# Designing an antibody Fv against a Flavobacteriales metal transporter

The target is a metal transporter from Flavobacteriales, possibly a single domain of it.

Target sequence: MKKIIFLLLLLPFFAFGQSKGKSVKESFLVDGNCNMCKNRIETATLKLNGVKYVNWDSKSSNFSIIYNSKKVTIDEIRTRIAEVGHDNGKYKASLETYDELPNCCRYRHTGKH

Starting Fv: VH: QVQLQESGPGLVKPSETLSLTCTVSGFRVLVSSGHWVRQAPGKGLEWLGVIYLLGQTNYNTPFTSRLTISVDTSKNQFSLKLSSVTAADTAVYYCARPRSRAFDHWGQGTLVTVSS VL: EIVLTQSPDFQSVTPKEKVTITCRASQSVGSLLHWYQQKPDQSPKLLIKHASTLHSGIPSRFSGSGSGTDFTLTINSLEAEDAATYYCQQSYSDLRTFGQGTKLEIK

Here is the predicted structure of the unmutated complex.
């Protein structure tokens, strides 16, 4: 009967509370153009406590992240990305920050956005 | 109120490294780019380079091998090092901050003389 | 590299006259051209940003115009304190450049 509980732990119980403070994988689009954008987006998010892995792909604009959900939330991650100048969905960089980006990072002006 | 102030030695020997610091008040270096501009005596303004948010840099082409711009966020400062100086590097050095890409604030400037 | 060429290099002017300084870019910079005033032994001071926007605290006798490659700074009624060197500067490129300067003196 404890073996059936192992099966339950594998599905809903395990999802609810056992390992929720460990690795979470997420992907979403982040606006940007180039390697300088990649370095900025990745560096800014890696500085957040609890972020384990990041990758932003310049061709697809796809951002992949692995983080500890007990240390950082997705809202904090997406806010940080916008804070350093990169729009991602409803999270928008301020005009003041965006205007000061290097030219290769000005994704709003290239027509790709 | 935004203010920038350059500091550093006013005399540097040839072949040595020129080192300057820009101390910033009224804004944090983390939220804006910092620029260096120089002016040789009787000459025009020359843009040297920039440090962006998170420490990315871009240097004017003649200086790429000799120039380093860095930031110290704990002191709210950004700095310039120019290696292997000659008399041609004698100039007034300014730090500046852009807003909407225009340099709306400048330091008072500091003269650096390269002489034996 | 975007070269900015100012004209004239030097001009001696009478107070109350209209003064025009031009700046020509070697390639289009859109409206990302700015004008600065520099008096002897002082830091540059922003006058005009984005070709035509008067910076806060600058007297209305200063104005700017142009786009692309041809830009003009105008001082409508020159005052004695306007004796200075004037620079254009582009921020279109990541490599910022300045014009060579235009020196105005009072007759």
């Amino acid at each position: 009967m404890k073996k059936i509980i192992f099966l339950l732990l594998l599905l809903p119980f395990f999802a609810f509370g056992q390992s929720k403070g460990k690795s979470v994988k997420e992907s979403f689009l982040v606006d940007g153009n180039c390697n300088m954008c990649k370095n900025r987006i990745e560096t800014a998010t890696l500085k957040l406590n609890g972020v384990k892995y990041v990758n932003w792909d310049s061709k697809s604009s796809n951002f992949s992240i692995i983080y500890n959900s007990k240390k950082v939330t997705i809202d904090e991650i997406r806010t940080r990305i916008a804070e350093v100048g990169h729009d991602n969905g409803k999270y928008k960089a301020s005009l003041e920050t965006y205007d000061e980006l290097p030219n290769c990072c000005r994704y709003r002006h290239t027509g790709k956005h | 109120q935004v203010q920038l102030q350059e500091s550093g030695p006013g005399l540097v020997k040839p072949s040595e490294t020129l080192s300057l610091t820009c101390t910033v008040s009224g804004f944090r270096v983390l939220v804006s780019s910092g620029h260096w501009v120089r002016q040789a005596p009787g000459k025009g303004l020359e843009w040297l380079g920039v440090i962006y948010l998170l420490g990315q840099t871009n240097y004017n082409t003649p200086f790429t091998s000799r120039l380093t711009i860095s930031v110290d966020t704990s002191k709210n400062q950004f700095s310039l090092k120019l290696s292997s100086v000659t008399a041609a590097d004698t100039a007034v050095y300014y730090c500046a901050r852009p807003r909407s890409r225009a340099f709306d604030h400048w330091g008072q400037g500091t003269l650096v003389t390269v002489s034996s | 590299e975007i070269v900015l060429t100012q004209s004239p290099d030097f001009q001696s002017v009478t107070p109350k006259e209209k003064v025009t300084i031009t700046c020509r870019a070697s390639q289009s910079v859109g409206s990302l051209l700015h004008w600065y005033q520099q008096k002897p032994d002082q830091s540059p001071k922003l006058l005009i940003k984005h070709a035509s926007t008067l910076h806060s605290g600058i007297p209305s006798r200063f104005s700017g115009s142009g786009s692309g490659t041809d830009f003009t700074l105008t001082i409508n009624s020159l005052e004695a304190e306007d004796a200075a060197t004037y620079y254009c500067q582009q921020s279109y490129s990541d490599l910022r450049t300045f014009g060579q300067g235009t020196k105005l003196e009072i007759k």

Every structure and outcome here is a computational prediction rather than a measurement.

## Round 1: H:L53M

Problem: The backbone of H:L53 hydrogen-bonds to target R40. (H: and L: mark the binder's heavy and light chains, each numbered sequentially; target residues have no prefix.) Does H:L53M damage binding?

Solution: It doesn't; predicted binding improves, and this becomes the running best. Methionine makes no steady contact here, H:L54 reaches K47, and H:Q56 loses its bond to the M36 backbone. These shifts don't clearly explain the gain.

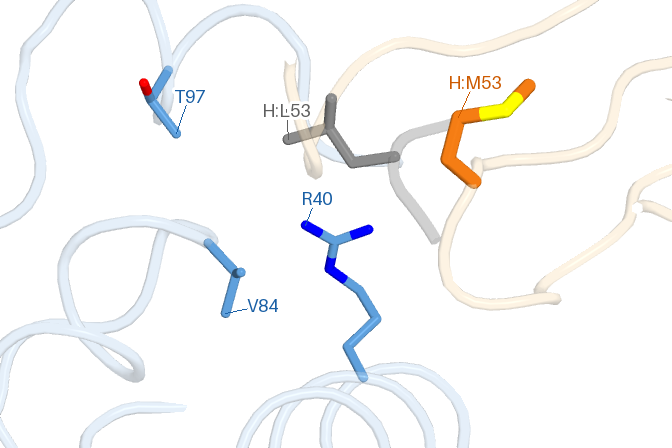
H:L53M near R40, V84 and T97, with the old side chain gray, the new one orange and target residues blue. In every panel, a dashed line is a polar contact in that particular model; the discussion ignores those that don't recur across predictions.

## Round 2: H:N58V, H:R99H, H:S100K

Problem: H:N58 has no steady partner, H:R99 forms a salt bridge with E96, and the H:S100 backbone bonds to E100. Should we expect these three substitutions to help?

Solution: No, expect a decline. Valine only grazes M36 and histidine E100, while lysine keeps the backbone bond. The salt bridge and the H:L54 contact with K47 disappear, but no single substitution can be blamed.

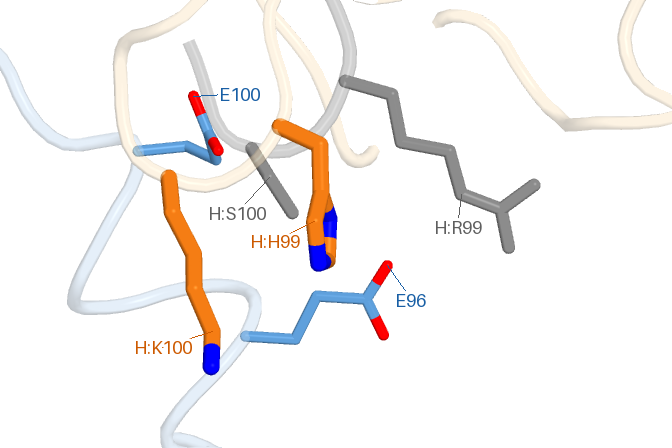
H:R99H and H:S100K beside E96 and E100.

## Round 3: H:L30T, H:L54T, H:S100R

Problem: H:L30 brushes R80 and V84, H:L54 rests against R40, A44, K47 and V84, and the H:S100 backbone bonds to E100. What does this trio do to affinity?

Solution: Predicted affinity falls sharply, and the Fv cannot be reliably placed. Shrinking two leucines may remove useful hydrophobic surface, though the arginine could also be responsible.

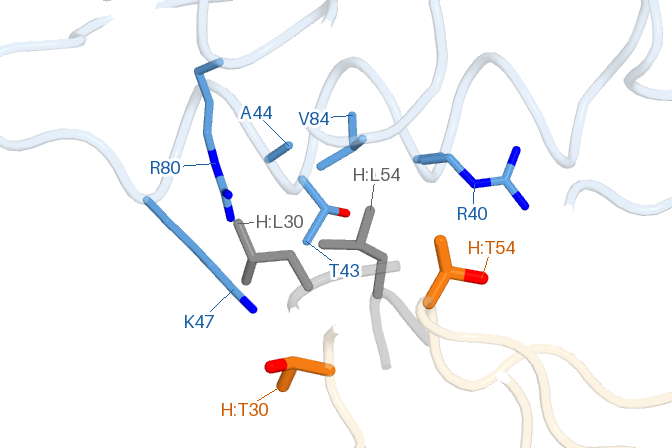
H:L54T and H:L30T near R40, A44, K47, R80 and V84.

## Round 4: H:Q56V

Problem: In CDR-H2, H:Q56 lies against M36 and R40 and hydrogen-bonds to R40. Claim: valine here beats the running best. Agree or disagree?

Solution: Disagree; predicted binding is about equal. Valine keeps only M36, and H:S33 gains a hydrogen bond to E100. Glutamine's hold on R40 appears replaceable.

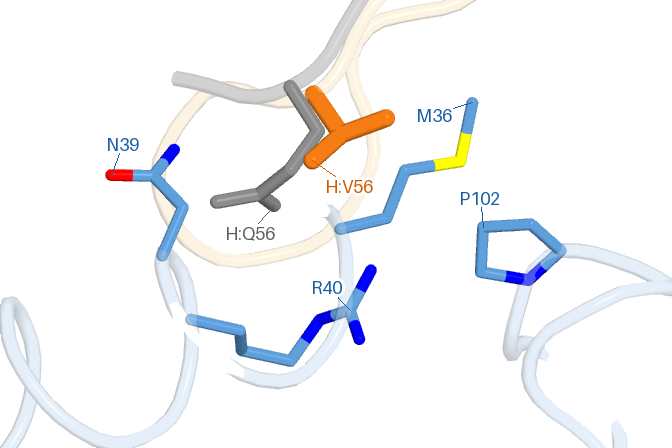
H:Q56V among M36, N39, R40 and P102.

## Round 5: L:D94S

Problem: In CDR-L3, L:D94 sits against N103 and hydrogen-bonds to its backbone. Assess whether serine damages binding.

Solution: It does; predicted binding suffers badly, leaving no trustworthy bound structure. Serine is shorter and uncharged, so it probably cannot reproduce aspartate's grip on that backbone.

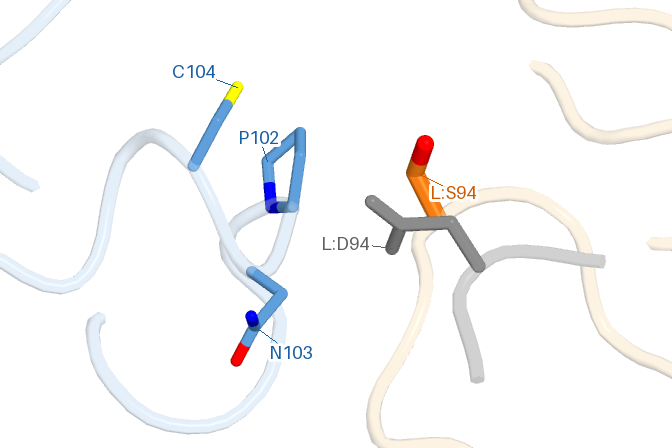
L:D94S beside P102, N103 and C104.

## Round 6: H:S100H, L:S93L, L:D94T

Problem: The H:S100 backbone bonds to E100, L:S93 skims N103, and L:D94 bonds to the N103 backbone. If we substitute all three, should the binder improve?

Solution: No, expect a steep decline, with the binding geometry uncertain. Losing the aspartate could be enough, as in round 5, although the other substitutions may contribute.

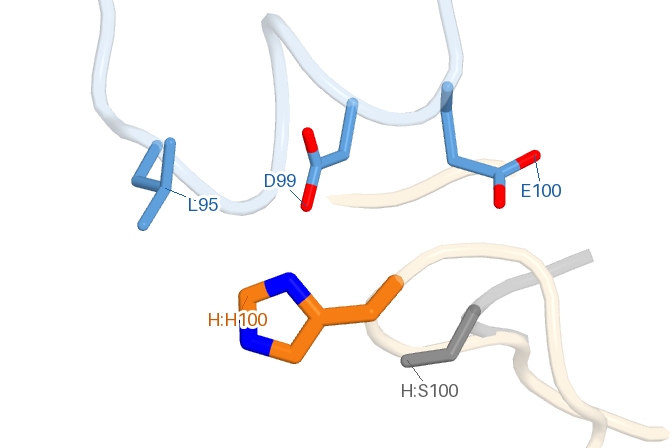
H:S100H near L95, D99 and E100.

## Round 7: H:T57S, L:Y92F, L:D94G

Problem: H:T57 makes no lasting contact, while the L:Y92 backbone and L:D94 both hydrogen-bond to N103. A basic question: what happens to affinity with these substitutions?

Solution: It is predicted to plunge, and no dependable complex emerges. Phenylalanine could still make a backbone bond, so the missing aspartate is the likeliest cause.

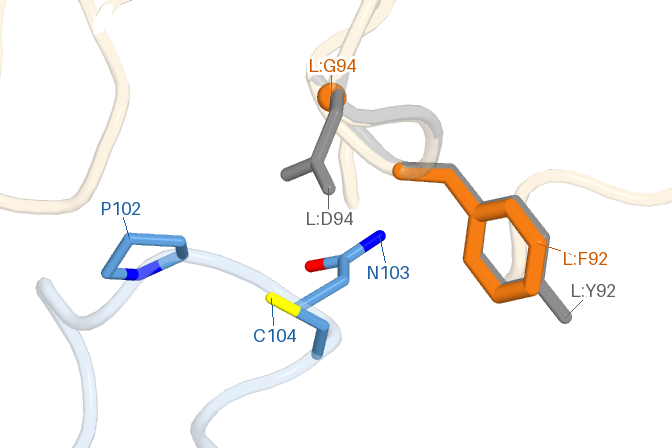
L:D94G and L:Y92F, laid onto the earlier design's pose, near P102, N103 and C104.

## Round 8: L:S93Q

Problem: L:S93 makes only glancing contact with N103. Claim: L:S93Q is a better binder than the running best. Agree?

Solution: Disagree; the predictions are about level. Glutamine also just brushes N103, so its extra length apparently finds no useful partner.

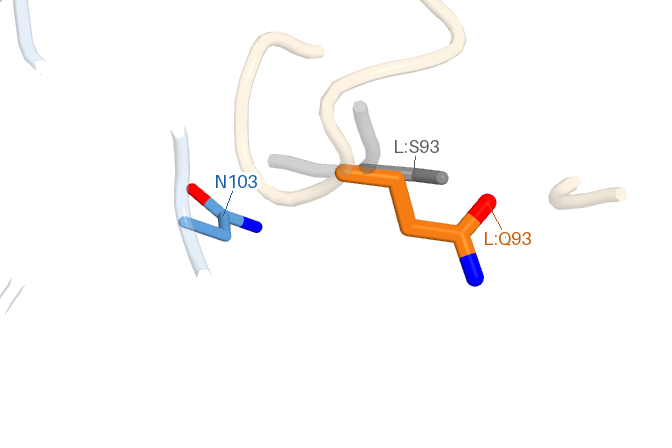
L:S93Q beside N103.

## Round 9: H:R99H

Problem: In CDR-H3, H:R99 pairs its positive charge with E96. Does histidine alone damage binding?

Solution: It doesn't; predicted binding is stable. Histidine leans on E96 and hydrogen-bonds to it, plausibly standing in for the salt bridge, while H:L54 loses K47. Round 2's decline therefore probably involves its other substitutions, alone or in combination.

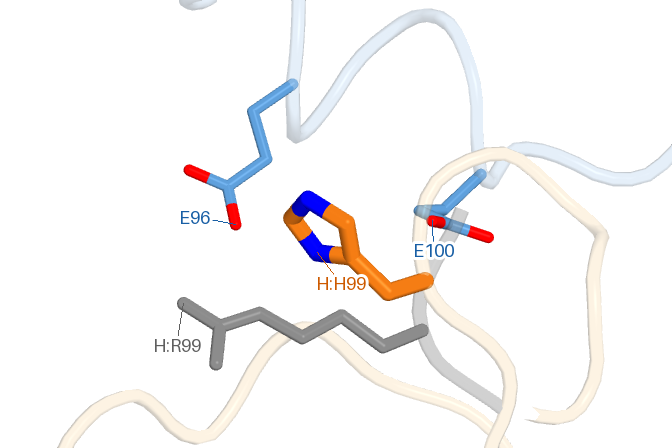
H:R99H with E96 and E100.

## Round 10: H:Q56S

Problem: H:Q56 touches M36 and R40 and bonds to the latter. Should we expect an improvement from a small, polar serine?

Solution: No, expect no meaningful change. Serine gives up R40 and hardly reaches M36, again suggesting that this side chain contributes little.

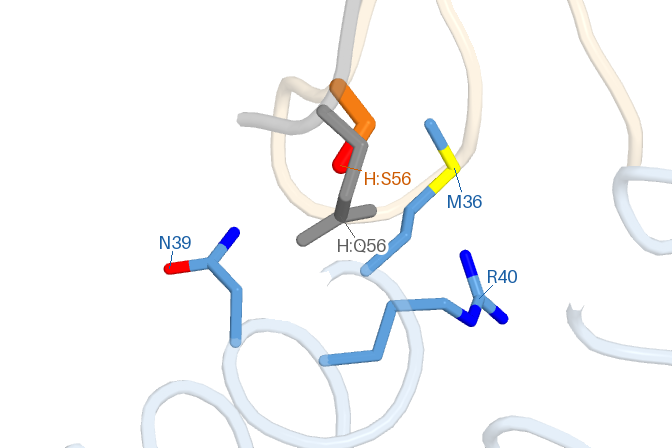
H:Q56S near M36, N39 and R40.

## Round 11: H:R101Q

Problem: H:R101 hydrogen-bonds to N103 and the backbones of D99 and L101, and through its own backbone to E100. It also sits near the like-charged R106. What does glutamine do to affinity?

Solution: It reduces predicted affinity. Glutamine merely grazes D99 and R106, H:L54 loses K47, and H:Q56 loses its R40 bond. Arginine's hydrogen bonds seem to outweigh any repulsion.

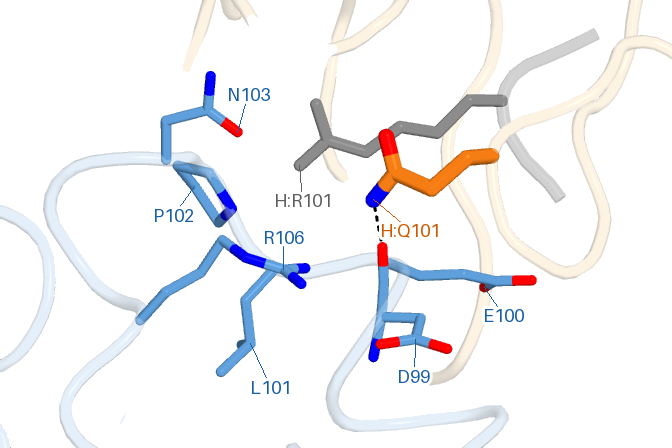
H:R101Q among D99, E100, L101, N103 and R106.

## Round 12: H:V31H, H:Q56I, L:D94W

Problem: H:V31 rests on E83, H:Q56 meets M36 and R40, and L:D94 holds the N103 backbone. Claim: this triple variant binds better. Agree or disagree?

Solution: Disagree; it is predicted to bind far worse, with no convincing placement. Since heavy position 56 tolerates other changes, suspicion falls mainly on replacing the aspartate, though H:V31H is untested alone.

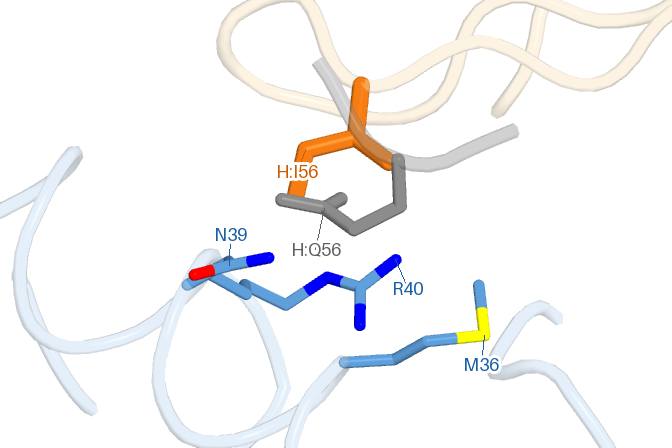
H:Q56I near M36, N39 and R40.

## Round 13: H:P98S

Problem: H:P98 touches E100 in the starting design but has no steady contact in the running best. Assess whether serine damages binding.

Solution: It doesn't; predicted binding improves, and H:P98S joins H:L53M in the running best. Serine and H:S33 both gain hydrogen bonds to E100, and satisfying that acidic residue probably explains the benefit. Meanwhile, H:R101 settles against D99, H:R28 nears R80, and H:Q56 stops resting on R40 but keeps its bond.

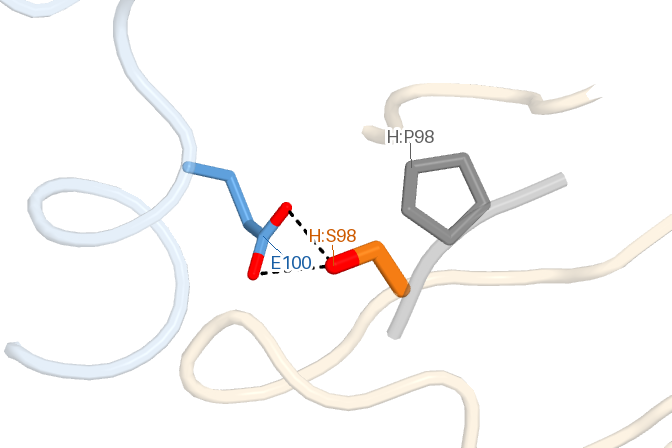
H:P98S beside E100.

## Round 14: H:Q56G

Problem: H:Q56 now lies against M36 and bonds to R40. If we remove its side chain, should the binder improve?

Solution: No, expect much the same. Glycine scarcely meets M36. H:L30 gains contact with V84 and L:D94 with P102, perhaps offsetting lost packing between H:L54 and R40 and between H:R101 and D99.

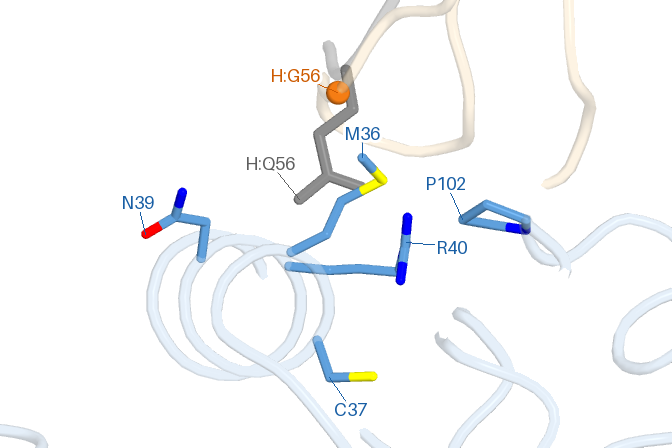
H:Q56G among M36, C37, N39, R40 and P102.

## Round 15: H:R28Y

Problem: In CDR-H1, H:R28 forms a salt bridge with E83 while lying near the positive R80. What does tyrosine do to affinity?

Solution: It greatly reduces predicted affinity. Tyrosine finds no stable partner, and H:V31 loses E83, H:Y52 loses L101 and H:M53 loses a contact with E100. The arginine may help position these heavy-chain loops.

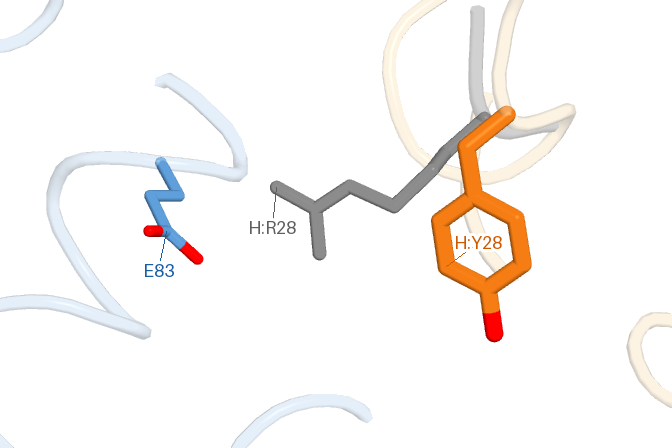
H:R28Y beside E83.

## Round 16: H:S98R

Problem: H:S98 hydrogen-bonds to the negatively charged E100. Claim: a positive arginine here beats the running best. Agree or disagree?

Solution: Disagree; modelled binding is far worse, and the bound arrangement becomes uncertain. A site that accepts proline and serine may simply lack room for arginine.

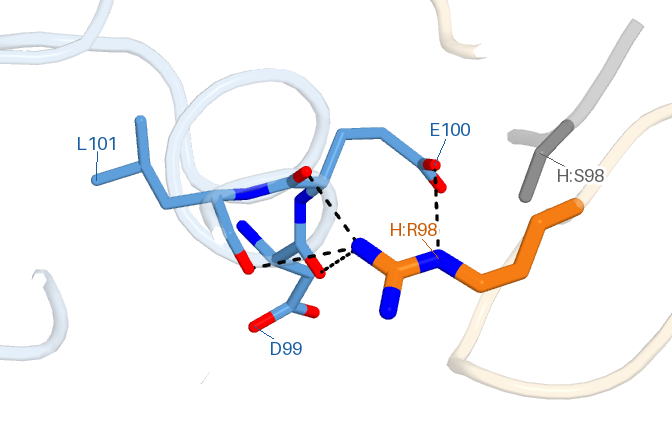
H:S98R near D99, E100 and L101.

## Round 17: H:V31L, H:Y52R, H:L54A

Problem: H:V31 touches E83, H:Y52 covers L101 and P102, and H:L54 contacts R40, T43, A44, K47 and V84. Do these substitutions damage binding?

Solution: They don't; predicted binding improves greatly, and all three are kept. Leucine spans R80 and E83, arginine bonds to the E100 backbone while retaining P102, and alanine fits against R40 and T43. H:S100 gains a backbone-to-backbone bond with E96, and H:Q56 trades its R40 bond for contact with P102. The loops may seat more snugly, but the credit cannot be divided.

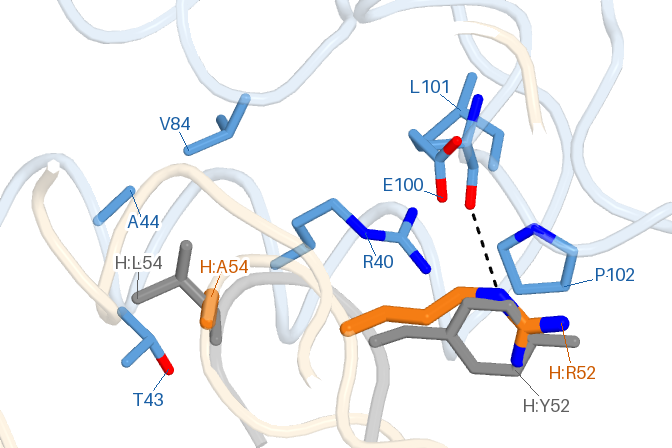
H:L54A and H:Y52R near R40, T43, E100, L101 and P102.

## The overall best design

The round 17 variant carries H:V31L, H:Y52R, H:L53M, H:L54A and H:P98S. It is predicted to bind far better than the start, with a confidently modelled interface.

Final Fv: VH: QVQLQESGPGLVKPSETLSLTCTVSGFRVLLSSGHWVRQAPGKGLEWLGVIRMAGQTNYNTPFTSRLTISVDTSKNQFSLKLSSVTAADTAVYYCARSRSRAFDHWGQGTLVTVSS VL: EIVLTQSPDFQSVTPKEKVTITCRASQSVGSLLHWYQQKPDQSPKLLIKHASTLHSGIPSRFSGSGSGTDFTLTINSLEAEDAATYYCQQSYSDLRTFGQGTKLEIK

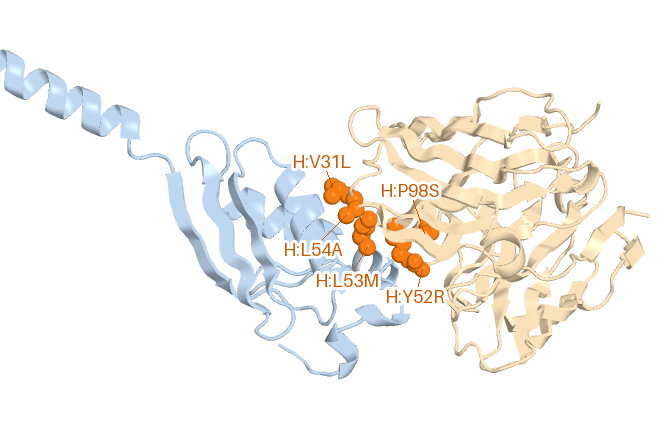
The whole complex, with the target pale blue, the binder pale orange and side chains that differ from the start as orange spheres.

## What this target wants from a binder

The predictions favor hydrogen bonds to the target stretch from E96 to N103. Aspartate at L:94 holds the N103 backbone, and every variant lacking it fares far worse. Arginine at H:101 ties together D99, L101 and N103, while small hydroxyl side chains at H:33 and H:98 engage E100.

They also favor arginine at H:28, although its salt bridge with E83 is not evident in the final model, and methionine at H:53, which ends up against V84, T97, E100 and L101. Leucine at H:31, arginine at H:52 and alanine at H:54 are supported only as a set.

There is latitude at H:56, and L:S93Q and H:R99H are about neutral. The predictions argue against replacing L:D94, giving up the arginines at H:28 or H:101, or putting a side chain as bulky as arginine at H:98.